Student: The site's most distinctive residue is an asparagine set among valines on a target helix. The target is the middle-domain-containing flagellar motor switch protein FliG from the Bacillus cereus group: MNLKETCTLLMSHPKIKDILFDVITNRTIKVQAVFLSHVSYRDAGRYLEGLTERKRYDVCKQIAELHRIPKWEMQQIIKEIVDEVNVRVNHGVKKDYYSRSKVSAQDTMNGLYRELSPKLKAEMEESVAEEGIHMR

The starting binder, our first reference, has 93 residues: GLTEEERERIRRDMRRLRKQIRFLRRLLKAAEEAKEDVEEAIDEAEDVDEEVMDEAKDLDLLIRVAIVGINFGILILNKRLRRNEEELEEDEQ

Backbone model:
Amino acid sequence: MNLKETCTLLMSHPKIKDILFDVITNRTIKVQAVFLSHVSYRDAGRYLEGLTERKRYDVCKQIAELHRIPKWEMQQIIKEIVDEVNVRVNHGVKKDYYSRSKVSAQDTMNGLYRELSPKLKAEMEESVAEEGIHMR
Amino acid sequence: GLTEEERERIRRDMRRLRKQIRFLRRLLKAAEEAKEDVEEAIDEAEDVDEEVMDEAKDLDLLIRVAIVGINFGILILNKRLRRNEEELEEDEQ
């Protein structure tokens, strides 16, 4: 799965999307630009509308210069964002992020599991075999 | 108050939720172990083709995204389970 597919998957869930936007707004302009370059134009536009005009200009300028950033650095940036989102979810982020959700817990769990499970299981099994770890 | 049929339905839903949470927790543990294994392989790699290294890093990121999803699912299911527990407790009082 490439970076664009990875970010699109994260943005597909409204509560995770809200957490993501909150996470990146406290990061550098470069981090924001890298993330926004891997999401839909609609989602990027929505985020940019919430910024001050000066920050919006700075982020857009950085997006125009992203061709100078190697893939490994963009991967590292996205990894750090994902890790922060996970920390917030795992620690039970404040209920104002979840109070507006209309999606049932069942539908959310089924959607996430269905989207990730077959590919994740195959990738995890391949990784374990390559490292020589006994798998049951 | 709740009828006995309604209480039984809530108890069945709670048993189903507990099974789903148990499954997701096992999946979470497997995902965390796989992440650590991949990261160890990345750290120990020498003389590895850059494309192979990039694929390993892509896999690490994929596993981290899956962990977010699993943790979020567990959180939501636990909230639903607690609501069902509270509903049964309030009916007893």

Tutor: Its second helix lies against that asparagine, the target's Asn86. Every structure and binding outcome here is computed rather than measured.

Student: How would the binder change Asn71Leu affect the interaction?

Tutor: It is predicted to weaken it greatly. Binder Asn71, on helix two, hydrogen-bonds to target Asn86. Leucine is similar in size but cannot make that bond, which may explain why the mutant finds no reliable placement.

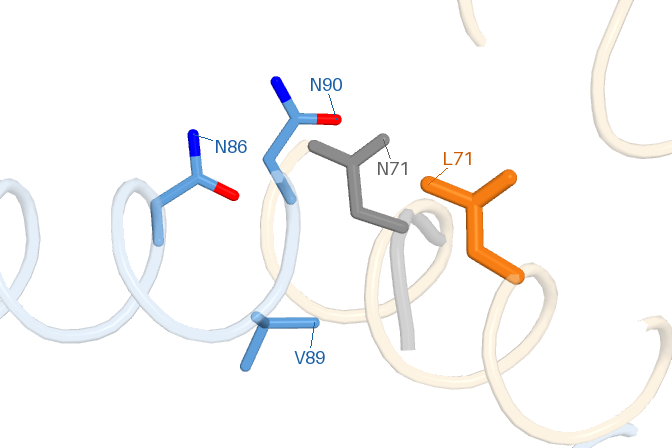
Asn71Leu overlaid on the earlier pose near target Asn86, Val89 and Asn90, with the old side chain gray, the new orange and target residues blue. These views use one predicted model apiece and draw its polar contacts as dashes; the text counts only contacts that most of the models share.

Student: What would you expect from Ala31Glu/Leu59Ile/Phe72Glu/Leu77Trp?

Tutor: Expect much weaker binding, with no dependable pose. Binder Phe72 lies against target Lys15, Ile16, Val89 and Tyr98, a largely greasy patch where glutamate seems unsuitable. Tryptophan might also crowd target Ala105, which binder Leu77 touches. Neither change is isolated.

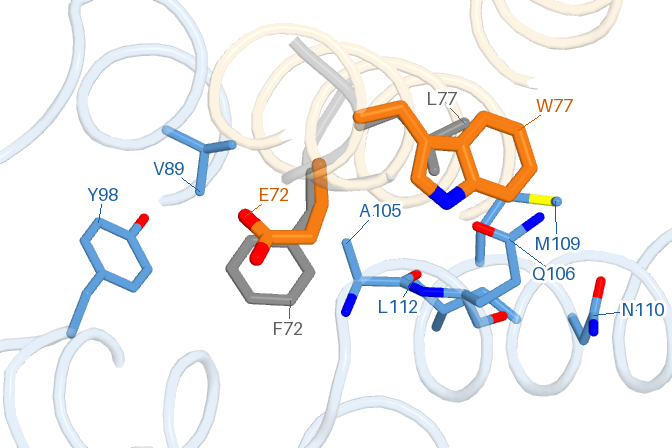
Phe72Glu and Leu77Trp overlaid on the earlier pose near target Val89, Tyr98 and Ala105.

Student: Predict the consequence of Leu61Ile for target engagement.

Tutor: Probably much stronger engagement, and this becomes the reference. On helix two, leucine touches target Ile78 and Lys79; isoleucine touches Gln75 and Lys79, while binder Val68 gains target Val85. Branching nearer the backbone may seat the helix better.

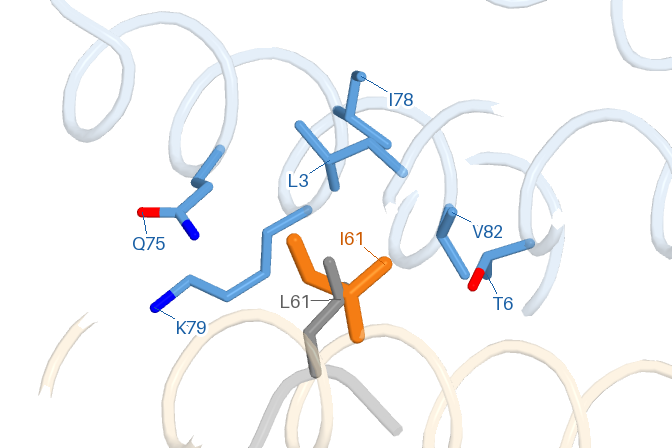
Leu61Ile beside target Gln75, Ile78 and Lys79.

Student: How would Ala30Gly/Asp37Gly/Ile67Phe/Lys79Tyr change the interaction?

Tutor: It would weaken it, by prediction. Binder Lys79 hydrogen-bonds to the backbone of target Ser99, whereas tyrosine only rests against that residue. The glycines could also loosen helix one. New backbone hydrogen bonds to target Asn86 apparently don't compensate.

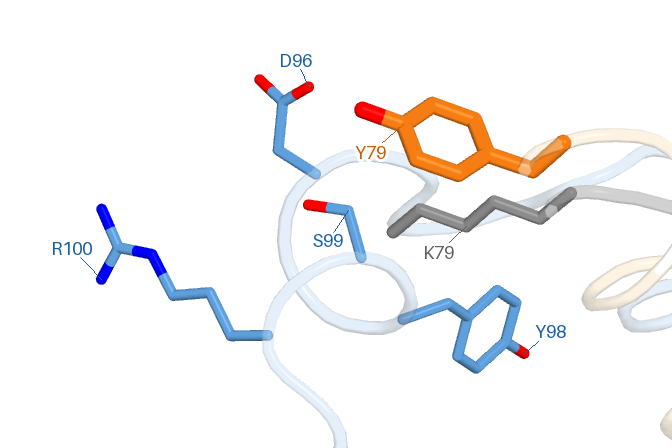
Lys79Tyr near target Tyr98, Ser99 and Arg100.

Student: What would you expect if Val68Ala were applied?

Tutor: Expect far weaker binding. Binder Val68 nestles against target Leu10, Val85 and Asn86, in the middle of the site. Alanine probably leaves a hollow there, and the model cannot place the mutant with confidence.

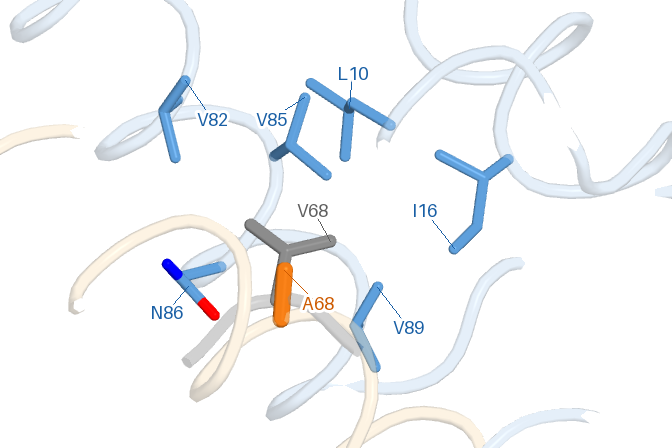
Val68Ala among target Leu10, Val85 and Asn86.

Student: Predict the consequence of Leu24Tyr/Ala31Trp/Ile61Tyr/Arg64His.

Tutor: Probably much weaker engagement, without a trustworthy pose. Binder Arg64 forms a salt bridge with target Asp83 that shorter, mostly neutral histidine is unlikely to keep. Tyrosines may also crowd target Met109 from binder position 24, and target Gln75 and Lys79 from position 61. The causes can't be separated.

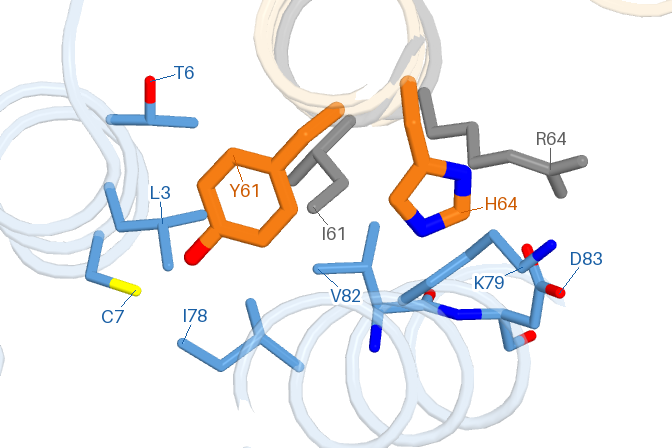
Ile61Tyr and Arg64His overlaid on the earlier pose near target Ile78, Lys79 and Asp83.

Student: How would Lys79Ile alone change the interaction?

Tutor: It is predicted to weaken it sharply. Isoleucine loses the hydrogen bond to target Ser99 and makes no lasting contact. The binder shifts, its Arg26 releasing target Ser127 and Glu131, and its Asn71 releasing target Asn90. The lysine seems to steady this pose.

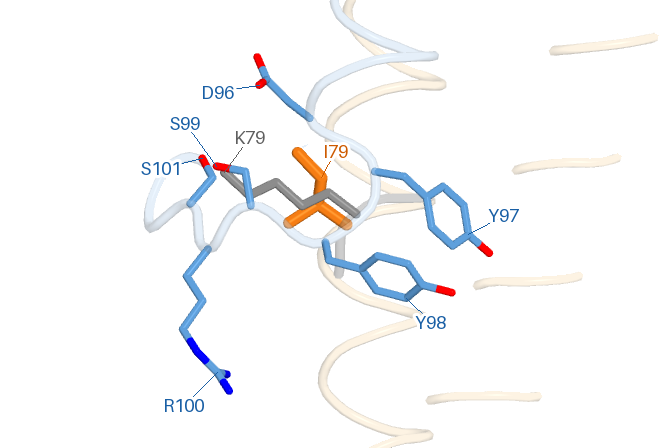
Lys79Ile near target Tyr98, Ser99 and Arg100.

Student: What would you expect from Val65Trp/Leu75Tyr/Ile76Ser/Lys79Val?

Tutor: Expect much weaker binding and an uncertain placement. Binder Val65 fits between target Thr6, Leu10 and Val82, probably too tight for tryptophan. But the mutant also removes that same lysine and alters binder Leu75, which lies against target Gly92, Val93 and Tyr98.

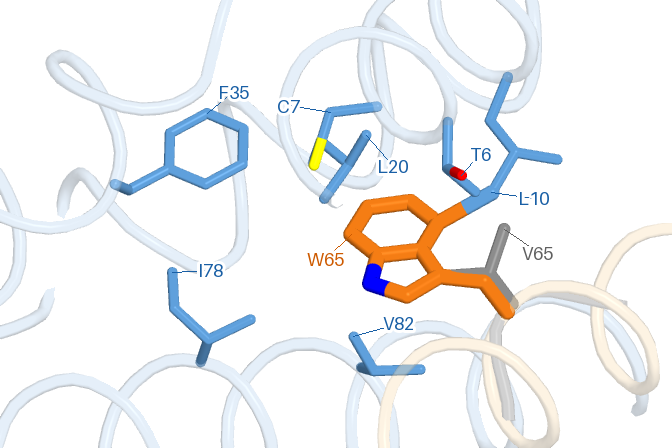
Val65Trp among target Thr6, Leu10 and Val82.

Student: Predict the consequence of Leu27Val/Leu59Asn/Val65Phe/Ile67Ser.

Tutor: Probably far weaker engagement, again with no convincing pose. Another large ring replaces binder Val65, so crowding is a reasonable suspicion. Still, binder Leu27, which touches target Met124, also shrinks, and two hydrophobic side chains turn polar.

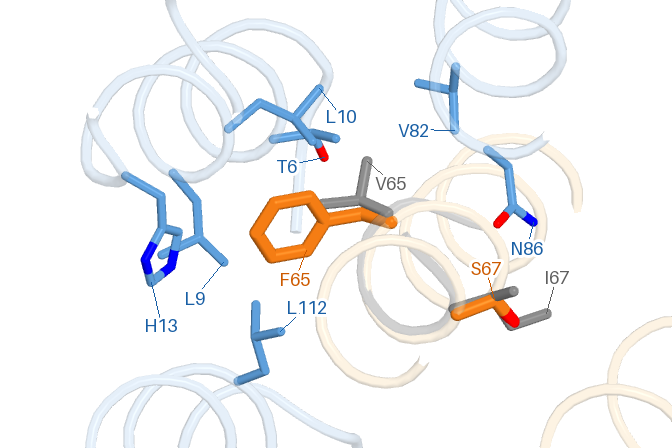
Val65Phe and Ile67Ser near target Thr6, Leu10, Val82 and Asn86.

Student: How would Phe23Leu/Lys57Ile/Asp58Glu/Phe72Gly change the interaction?

Tutor: It would weaken it substantially, the model says. Glycine gives up the ring's contacts with target His13, Lys15 and Tyr98, and only grazes Val89. Binder Glu58 keeps the salt bridge to target Lys71 but loses the hydrogen bond to Gln75, and binder Leu23 no longer reaches target Val128. The pose moves, and any of these losses could contribute.

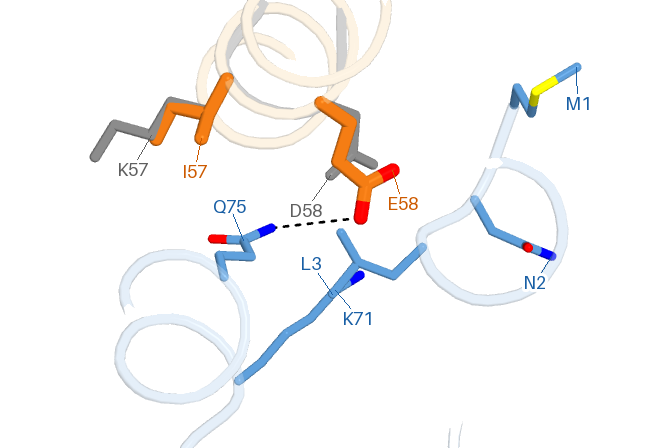
Asp58Glu and Lys57Ile near target Lys71 and Gln75, with the old binder overlaid on the new pose.

Student: What would you expect from Lys57Arg/Phe72Met?

Tutor: Expect stronger binding; this is the new reference. Binder Arg57 keeps the lysine's contact with target Gln75 and adds Trp72, whose ring suits a flat, charged guanidinium group. Binder Met72 retains only target Val89 from phenylalanine's patch, so the contacts don't explain any benefit from it. Neither change earns the credit alone.

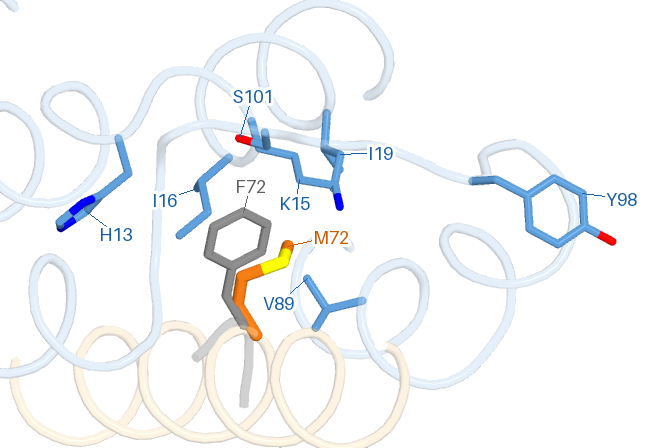
Phe72Met near target His13, Lys15, Val89 and Tyr98.

Student: Predict the consequence of Gln20Ala/Val65Ala/Ile67Glu/Ile76Glu.

Tutor: Probably stronger engagement, and all these changes are carried forward. Binder Ala65 keeps target Leu10 but gives up Thr6 and Val82. The pose shifts, and binder Met72 gains target His13. Glu67 only brushes target Asn86, and the other two make no regular contact. A smaller residue at 65 may let the helix resettle, but that is conjecture.

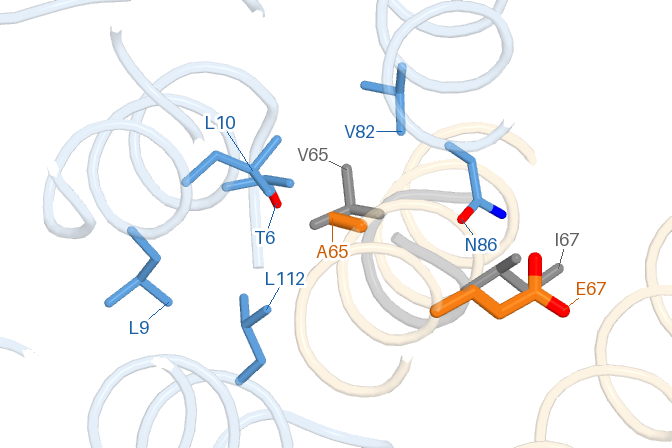
Val65Ala and Ile67Glu near target Thr6, Leu10, Val82 and Asn86.

Student: How would Arg26Phe/Asp58Ser/Ile61Ala/Arg64Thr change the interaction?

Tutor: It is predicted to weaken it severely, leaving no credible pose. The changes remove the charges that pair binder Asp58 with target Lys71 and binder Arg64 with target Asp83. They also trim binder Ile61, now touching target Leu3, Gln75 and Lys79. That stretch of helix probably loses too much grip at once.

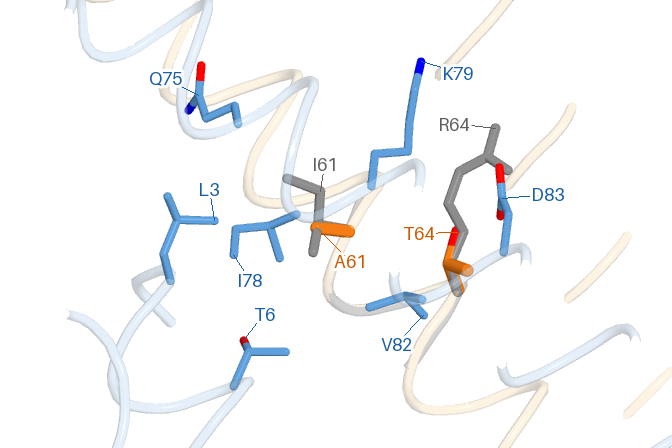
Ile61Ala and Arg64Thr overlaid on the earlier pose near target Leu3, Gln75, Lys79 and Asp83.

Student: What would you expect from Ile63Thr/Arg64Tyr/Ala66Val/Val68Ile?

Tutor: Expect weaker binding. Binder Tyr64 and Ile68 both gain contact with target Val82, and binder Arg82 pairs with target Asp96, but the salt bridge to target Asp83 disappears. Extra contact may not repay that loss, though positions 63 and 66, off the interface, could matter too.

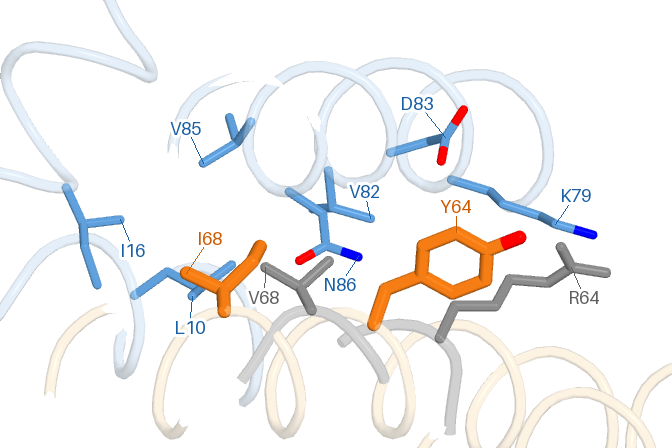
Val68Ile and Arg64Tyr near target Val82, Asp83, Val85 and Asn86.

Student: Predict the consequence of Glu76Lys.

Tutor: Probably weaker engagement. Binder Glu76 has no persistent partner, while lysine hydrogen-bonds to target His13 in a shifted pose, so the contacts don't explain the decline. Positive charge may be unwelcome here, since binder Lys79 already sits close to target Lys15.

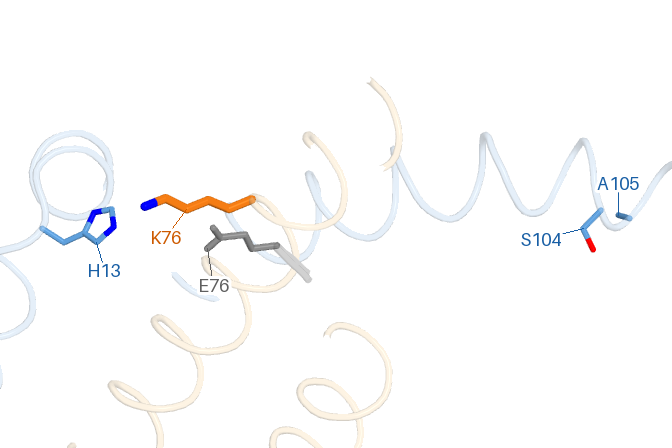
Glu76Lys near target His13, Ser104 and Ala105.

Student: How would Lys19Ser/Ala34Leu change the interaction?

Tutor: It likely wouldn't change it, according to the prediction. Both positions are on helix one, and neither holds the target before or after. The pose shifts, but the reference stays.

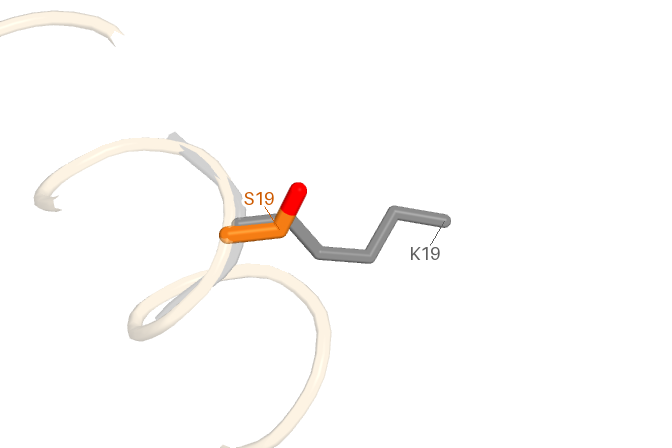
Lys19Ser with the old binder overlaid on the new pose and no target residue close enough to draw.

Student: What would you expect from Leu17Ile?

Tutor: Expect roughly unchanged binding, despite some movement in the pose, so we keep leucine. This is the same swap as at binder position 61, but here on helix one neither side chain engages the target.

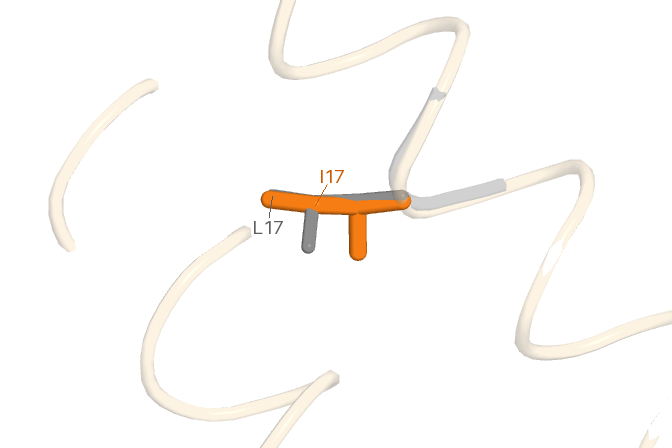
Leu17Ile with the old binder overlaid on the new pose and no target residue within drawing range.

Student: Predict the consequence of Arg26Glu/Leu27Arg/Asp54Glu/Asp58Tyr.

Tutor: Probably much weaker engagement. Binder Tyr58 merely skims target Leu3 and Gln75, forfeiting aspartate's salt bridge to Lys71 and hydrogen bond to Gln75. Binder Glu54 picks up target Lys71 and binder Arg27 meets target Tyr113, but the pose moves. Replacing a salt bridge from elsewhere may not preserve the geometry.

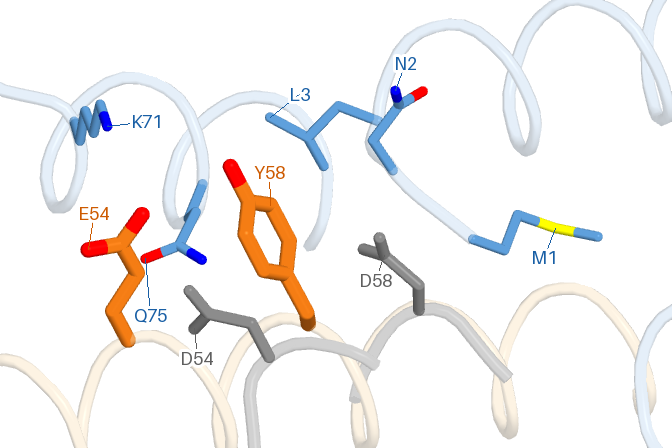
Asp58Tyr and Asp54Glu near target Leu3, Lys71 and Gln75.

Student: How would Asp60Glu/Arg64Phe change the interaction?

Tutor: It would weaken it, by prediction. Binder Glu60 preserves aspartate's salt bridge to target Lys79. Binder Phe64 adds target Val82 but cannot pair with Asp83, and binder Leu62 loses target Met1. As with tyrosine, a ring seems a poor trade for the arginine's charge, although neither substitution appears alone.

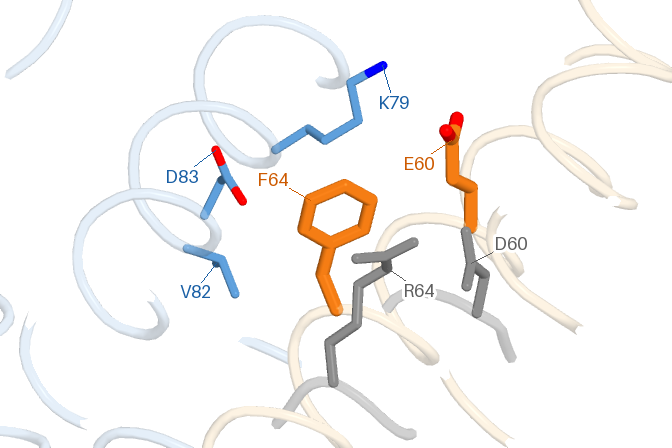
Arg64Phe and Asp60Glu beside target Lys79, Val82 and Asp83.

Student: Which design comes out best overall?

Tutor: The one carrying Gln20Ala/Lys57Arg/Leu61Ile/Val65Ala/Ile67Glu/Phe72Met/Ile76Glu. It has a confidently modelled interface and is predicted to bind far better than the start: GLTEEERERIRRDMRRLRKAIRFLRRLLKAAEEAKEDVEEAIDEAEDVDEEVMDEARDLDILIRAAEVGINMGILELNKRLRRNEEELEEDEQ

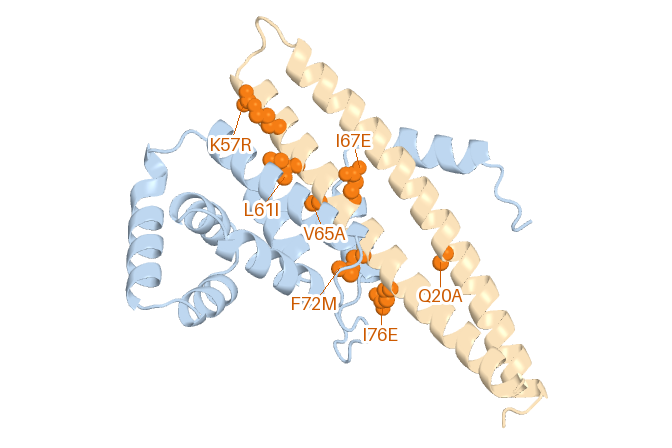
The whole final complex, with the target pale blue, the binder pale orange and side chains differing from the start as orange spheres.

Student: So what does this target want from a binder?

Tutor: The predictions favor a helix with modest hydrophobic side chains flanked by polar partners. Single changes give the clearest support for binder Ile61, against target Leu3, Gln75 and Lys79; Val68, against target Leu10, Ile16, Val85 and Asn86; and Asn71, hydrogen-bonded to target Asn86 and Asn90.

Grouped changes suggest a small residue at binder position 65, facing target Leu10, and methionine at 72, against target His13, Lys15, Ile16 and Val89. They also favor binder Arg57 beside target Trp72, Asp58 paired with target Lys71, and Arg64 paired with target Asp83. Binder Glu39 and Asp60 both balance target Lys79.

The predictions argue against rings at binder positions 64 and 65, shrinking 68, making 71 greasy, and lysine at 76. Replacing binder Lys79 also fares poorly, though only in an earlier pose where it holds target Ser99. Above all, avoid trading well-placed polar partners for bulk, since extra contact alone does not reliably improve predicted binding.